Side-chain swaps in a nanobody against a MoaD/ThiS family protein

The target is a MoaD/ThiS family protein from Chloroflexota: MEIEVKLYGQLRRYRPEGATGAAHQPFAWPLTAGDTAVSLAQALGIPDGLVNAVAVNGTAVQPDTPLHPGDKVSLFPPSAGGV

The starting binder is a nanobody of 122 residues: EVQLVESGGGVVQPGGSLRLSCAASGFTVSKYPMYWYRQAAGIERELIASIIRDGSTNYVDSVKGRFTISRDNSENTMYLQMNSLRAEDTGLYYCAAITPSESNPSRLKRYWGQGTLVTVSS

Modelled complex:
């Protein structure tokens, strides 16, 4: 069971080793029951405070919203760096 | 074949220390992100610590300052040093890694160890 993750701006440096595709493209990520954007960011090694906003399937959500198989998850940094 | 084998669990008093090991085979521990999870009775498995390729670590608040994740490339082994243990740290501890799938190398897969039991009791 997987989600699709897209990292924006400076968050792209946290793309995991072994993920296929270019840095700006989404990648598949194995989901564990109970995962949220908070635990996803931790698993990707993103420092606390560097995820400013989360979207799931095109809708802004709270970072602690549970994720489900097939979700398209976007993580955005603070706006100073842009896209 | 990717394998992860945990060891080092046991019974310890509150305030005590324990070091868990996760011996890996089938991949290089420094190349891929690795994790410790714990599972208390009746609760979902919880991510508690992570280490990624560049050596950066993350911890959940409940263990921050008490637990330290590390790895030794010469032993191909990841560790969890647990200090100042509390009763709520009791549970089954799993290591995990995310690597390309052996059956489909274009996809990432999470691999699990079998778990090692930590009991903190007075």
């Amino acid at each position: 069971m997987e989600i699709e993750v897209k990292l924006y701006g400076q968050l792209r440096r946290y793309r995991p080793e072994g993920a296929t595709g270019a840095a700006h493209q989404p990648f598949a990520w194995p989901l564990t029951a109970g995962d949220t954007a908070v635990s996803l960011a931790q698993a990707l090694g993103i420092p606390d405070g560097l995820v400013n906003a989360v979207a799931v399937n095109g809708t802004a959500v709270q970072p602690d919203t549970p994720l489900h198989p097939g979700d398209k998850v976007s993580l955005f940094p603070p706006s100073a760096g842009g896209v | 074949e990717v394998q992860l084998v945990e060891s080092g669990g046991g019974v310890v008093q509150p305030g005590g220390s324990l070091r868990l090991s996760c011996a890996a085979s089938g991949f290089t521990v420094s190349k891929y992100p690795m994790y410790w999870y714990r599972q208390a009775a009746g609760i979902e498995r919880e991510l508690i610590a992570s280490i990624i390729r560049d050596g950066s670590t993350n911890y959940v608040d409940s263990v921050k300052g008490r637990f330290t994740i590390s790895r030794d490339n010469s032993e191909n082994t990841m560790y969890l040093q647990m200090n100042s243990l509390r009763a709520e740290d009791t549970g089954l501890y799993y290591c995990a890694a995310i690597t390309p799938s052996e059956s489909n190398p274009s996809r990432l897969k999470r691999y699990w160890g079998q778990g090692t039991l930590v009991t903190v009791s007075s």

All structures and binding outcomes here are computed predictions, not measurements. Residues are numbered sequentially along each chain, without an antibody numbering scheme.

In the starting model, the binder's CDR1 and CDR2 loops meet target E17 and the stretch from Q42 to G45, where a helix ends. CDR3 lies against the target's P16–A19 loop and strand residues W29 and P30. The framework also takes part, with L47 against the target helix, W112 against target T32, and K64 in a salt bridge with target D48. Each trial makes one or more swaps in the incumbent, the best design so far.

Trial 1. L108W enlarges a CDR3 leucine that nestles among target P16, G18, A19 and W29. With this swap, the binder is predicted to bind far less strongly. The model cannot place the variant reliably, so crowding by the large ring is only a plausible explanation. The starting design stays.

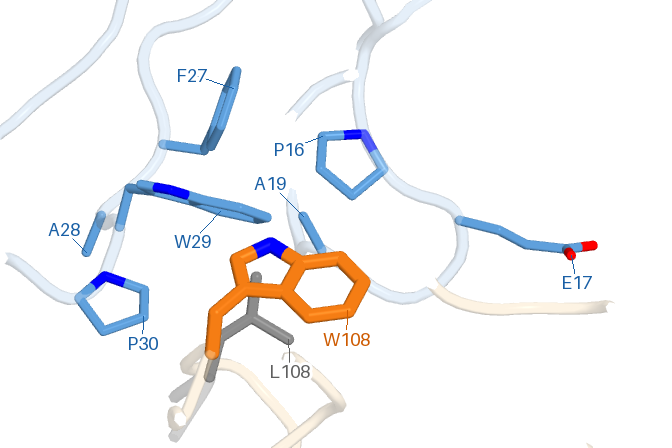
L108W near target P16, A19 and W29, with the old side chain gray, the new one orange and target residues blue. Here and below, any dashes link polar atoms that lie close in one sampled model; the description keeps to bonds found in a majority of the models.

Trial 2. K31N/L108I changes a CDR1 lysine resting on target E17 and reshapes the same CDR3 leucine. Introducing the pair is expected to lower binding sharply. Binder N31 only grazes E17, while I108 trades target A19 for P30. Either change could be responsible, and neither is kept.

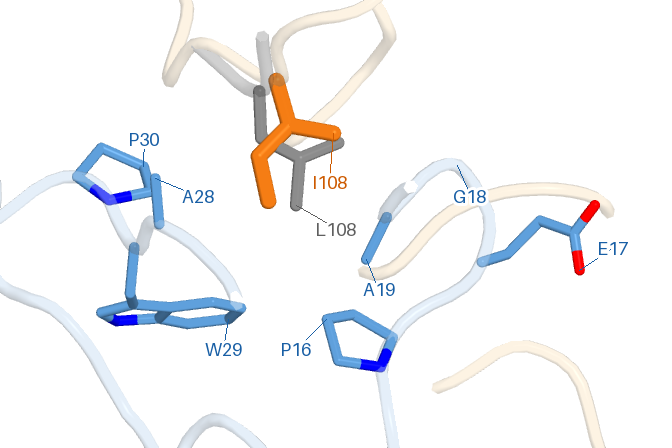
L108I beside target P16, G18, A19, W29 and P30.

Trial 3. R110Y replaces a CDR3 arginine that lies against target P30 and hydrogen-bonds to its backbone and to target T32. The variant shows poorer predicted binding and is dropped. Tyrosine touches both residues but makes neither hydrogen bond, suggesting that contact alone cannot replace arginine's polar grip.

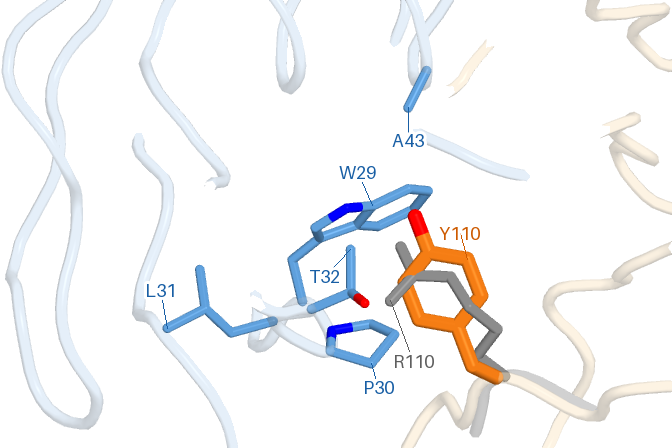
R110Y with target W29, P30, L31 and T32.

Trial 4. N58D/R107Q alters a CDR2 asparagine that skims target Q42, G45 and I46, and a CDR3 arginine salt-bridged to target E2. The modelled result is worse binding. Binder D58 brings negative charge near target D48, and Q107 gives up the salt bridge. Both look electrostatically costly, but their shares cannot be separated. The incumbent stands.

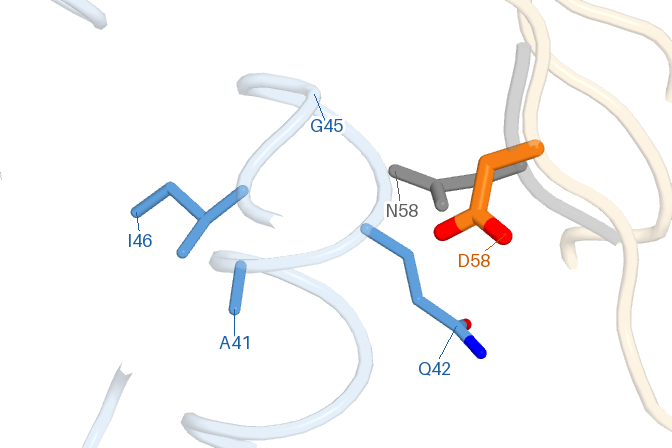
N58D near target Q42, G45 and I46.

Trial 5. I98Y puts an aromatic ring where a CDR3 isoleucine meets target W29 and P30. The swap greatly weakens computed binding and is discarded. No dependable arrangement of the complex emerges, perhaps because tyrosine needs more room than the target strand allows.

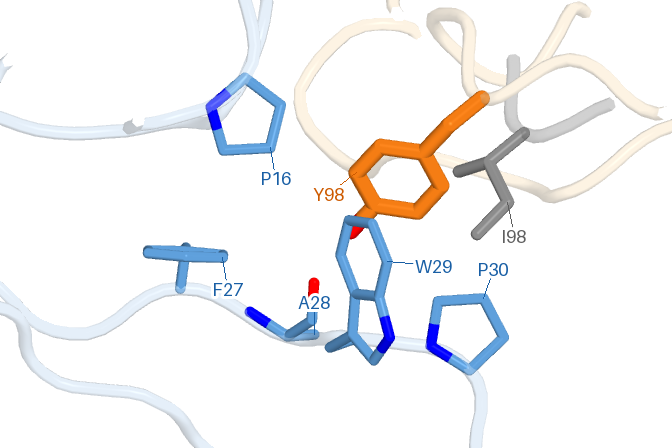
I98Y beside target A28, W29 and P30.

Trial 6. P33A replaces a CDR1 proline that just brushes target A43. The prediction classes it as affinity-enhancing, and the variant becomes the incumbent. Alanine makes no consistent target contact, so contacts do not explain the gain. Removing proline's backbone constraint might let the loop settle more favorably.

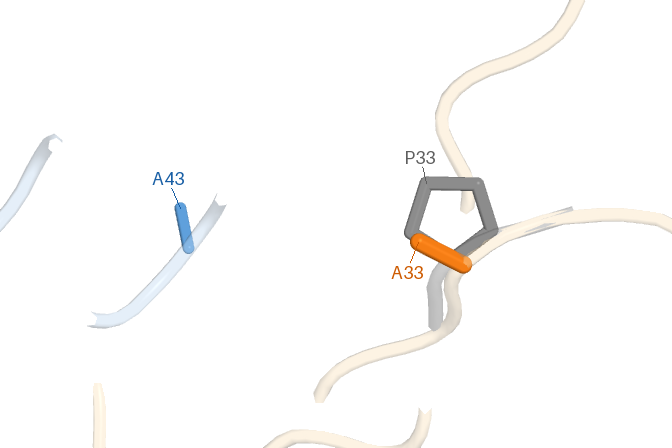
P33A with target A43.

Trial 7. S50L exchanges a CDR2 serine that hydrogen-bonds to the backbone of target Q42. If the incumbent takes this swap, it is expected to bind less strongly. Leucine loses the bond and makes only glancing contact with target Q42, A43 and G45, so its bulk probably fits poorly here. Serine stays.

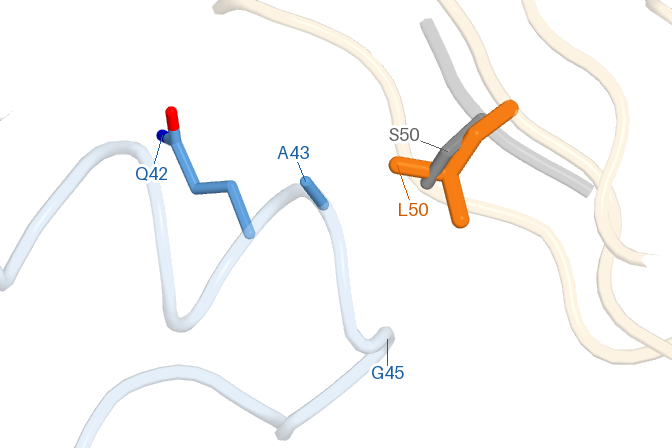
S50L near target Q42, A43 and G45.

Trial 8. R53Y replaces the CDR2 arginine that lies along target E17 and forms a salt bridge with it. Introducing it lowers predicted binding, so arginine remains. Tyrosine scarcely reaches target R13, R15 and E17, and the missing charge pair is the likely cost.

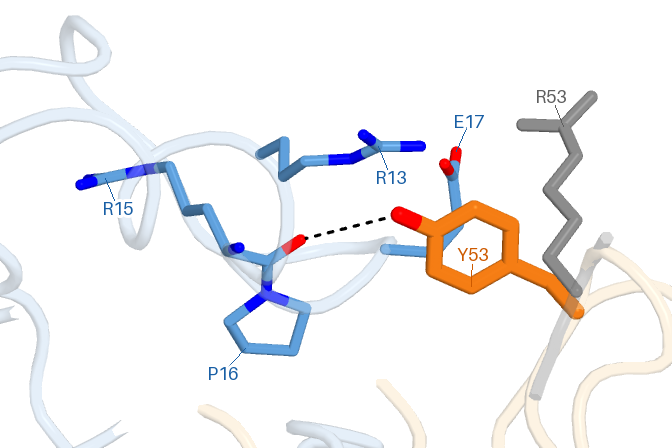
R53Y with target R13, R15, P16 and E17.

Trial 9. S103E adds negative charge at a CDR3 position with no persistent target contact. The variant shows essentially unchanged binding in the model and is not adopted. Glutamate finds no steady partner either, which probably explains the indifference.

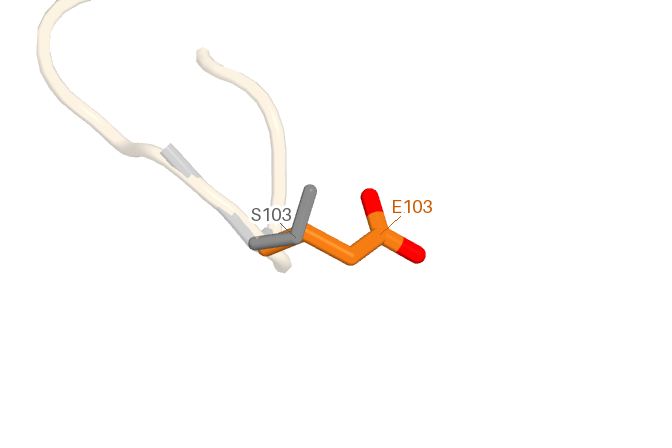
S103E, with no target residue close enough to draw.

Trial 10. L108D puts an acid in place of the binder leucine among target P16, G18, A19 and W29. Here the prediction is far worse binding, and the incumbent holds. The variant's placement is uncertain, but a short, charged side chain would likely pay to shed water against this largely nonpolar patch.

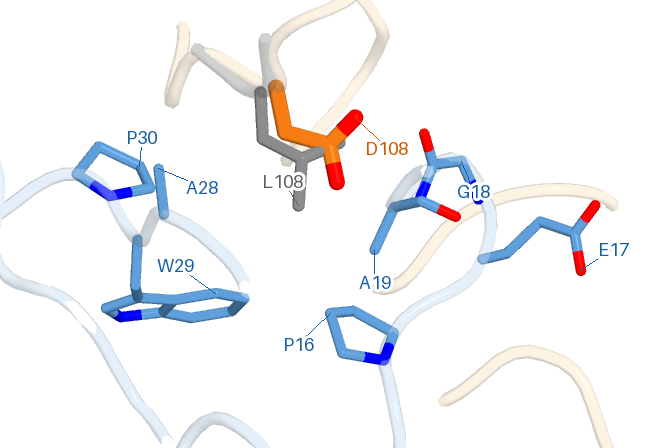
L108D laid onto the earlier design's pose, near target P16, G18, A19 and W29.

Trial 11. L108I, now alone, changes that leucine to its isomer. The swap weakens modelled binding and is set aside. Isoleucine keeps target P16, G18 and W29 but again exchanges A19 for P30. Shape therefore seems to matter as well as hydrophobicity. The loss is milder than in trial 2, hinting that K31N also hurt, although the incumbent now carries P33A.

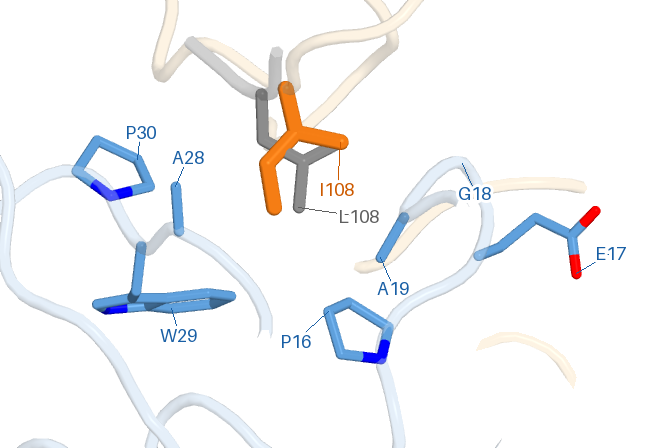
L108I among target P16, G18, A19, W29 and P30.

Trial 12. I52F/I98V enlarges a CDR2 isoleucine touching target G45 and trims the CDR3 isoleucine on target W29 and P30. The pair is computed to enhance affinity, and both swaps join the incumbent. Binder F52 spreads across target A43, L44 and G45, V98 keeps both strand partners, and binder S50 loses its hydrogen bond to target Q42. Wider coverage of the helix end may help, but neither swap can be credited alone. The lost bond appears dispensable, at least in this setting.

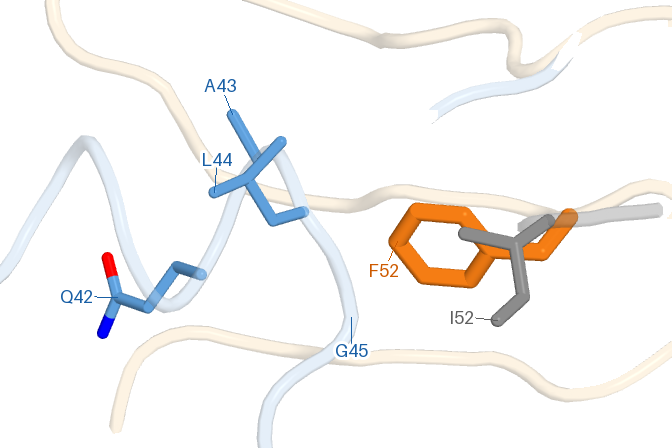
I52F beside target Q42, A43, L44 and G45.

Trial 13. S106I replaces a CDR3 serine in faint contact with target T20. Edited this way, the binder is predicted to bind less strongly, so the swap is dropped. Isoleucine does settle against T20, which leaves the loss unexplained. An added contact need not be a gain.

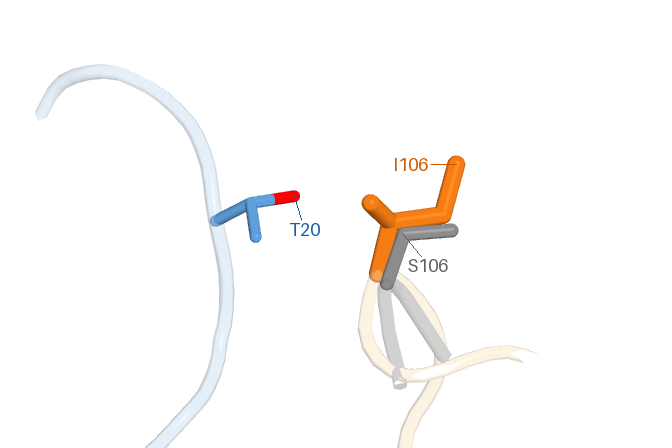
S106I with target T20.

Trial 14. Y35Q replaces a CDR1 tyrosine that leans on target A43 and hydrogen-bonds to its backbone. Introducing glutamine is expected to lower binding. It hardly touches A43, presumably lacking the ring's reach and rigid surface. Tyrosine is retained.

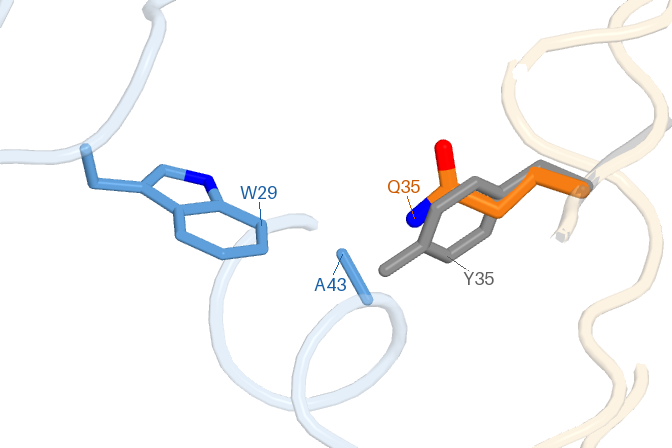
Y35Q near target W29 and A43.

Trial 15. N58Q lengthens the CDR2 asparagine, which now grazes target Q42 and I46. The variant shows about the same predicted binding and is not carried forward. Glutamine rests on target G45 and hydrogen-bonds to the backbones of G45 and I46, while binder E44 gains a bond to the backbone of target G34. These bonds may merely repay the cost of taking polar groups out of water.

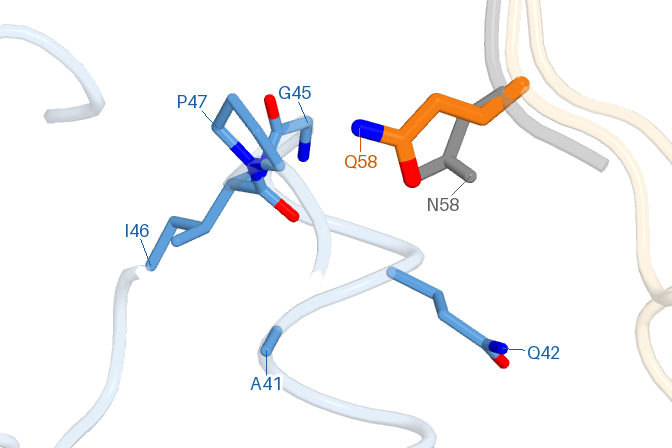
N58Q with target Q42, G45, I46 and P47.

Trial 16. N58I makes that same loosely engaged binder position nonpolar. The upshot is better modelled binding and a new incumbent. Isoleucine sits against target Q42 and G45. It plausibly covers this surface without burying a polar group, as glutamine would, or bringing charge near target D48, as aspartate does.

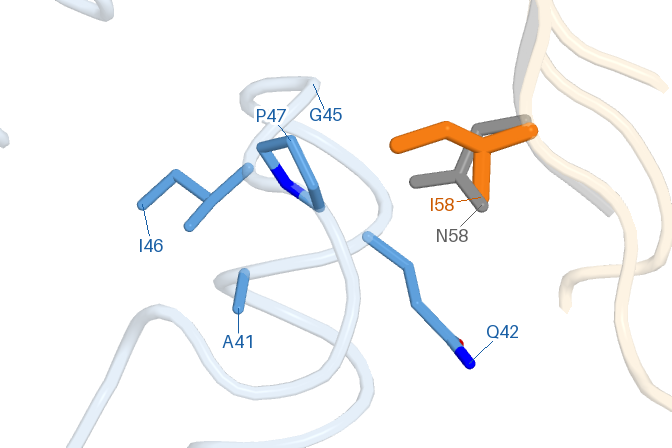
N58I with target Q42, G45, I46 and P47.

The best design carries P33A/I52F/N58I/I98V. It is predicted to bind far better than the start, with a confidently modelled interface.

Its sequence is: EVQLVESGGGVVQPGGSLRLSCAASGFTVSKYAMYWYRQAAGIERELIASIFRDGSTIYVDSVKGRFTISRDNSENTMYLQMNSLRAEDTGLYYCAAVTPSESNPSRLKRYWGQGTLVTVSS

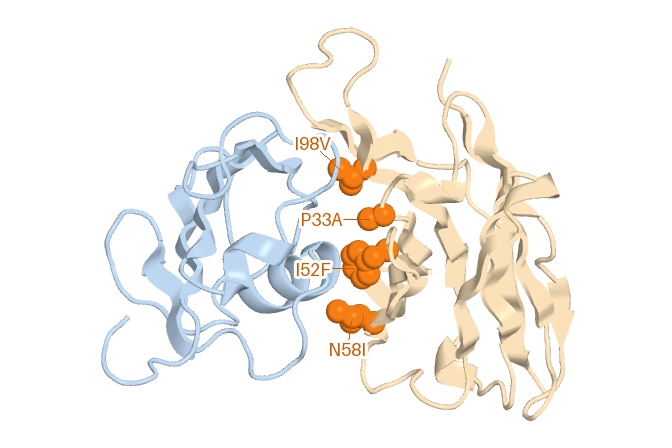
The final complex, with the target pale blue, the binder pale orange and the side chains that differ from the start as orange spheres.

Against this target, the predictions favor modest aliphatic side chains near target W29: leucine specifically at binder position 108, and valine or isoleucine at 98. Around the target's helix end, they favor nonpolar coverage from binder I58 and F52, the latter tested only alongside V98. Alanine is preferred to proline at binder position 33.

They also favor keeping the polar anchors: binder Y35 on target A43, binder R53 on target E17, and binder R110 on target P30 and T32. Binder R107 opposite target E2 probably belongs with them, though it is never changed alone. The swaps to avoid are large rings at binder positions 98 and 108, an acid at 108 and possibly 58, and bulky aliphatic replacements for the serines at 50 and 106.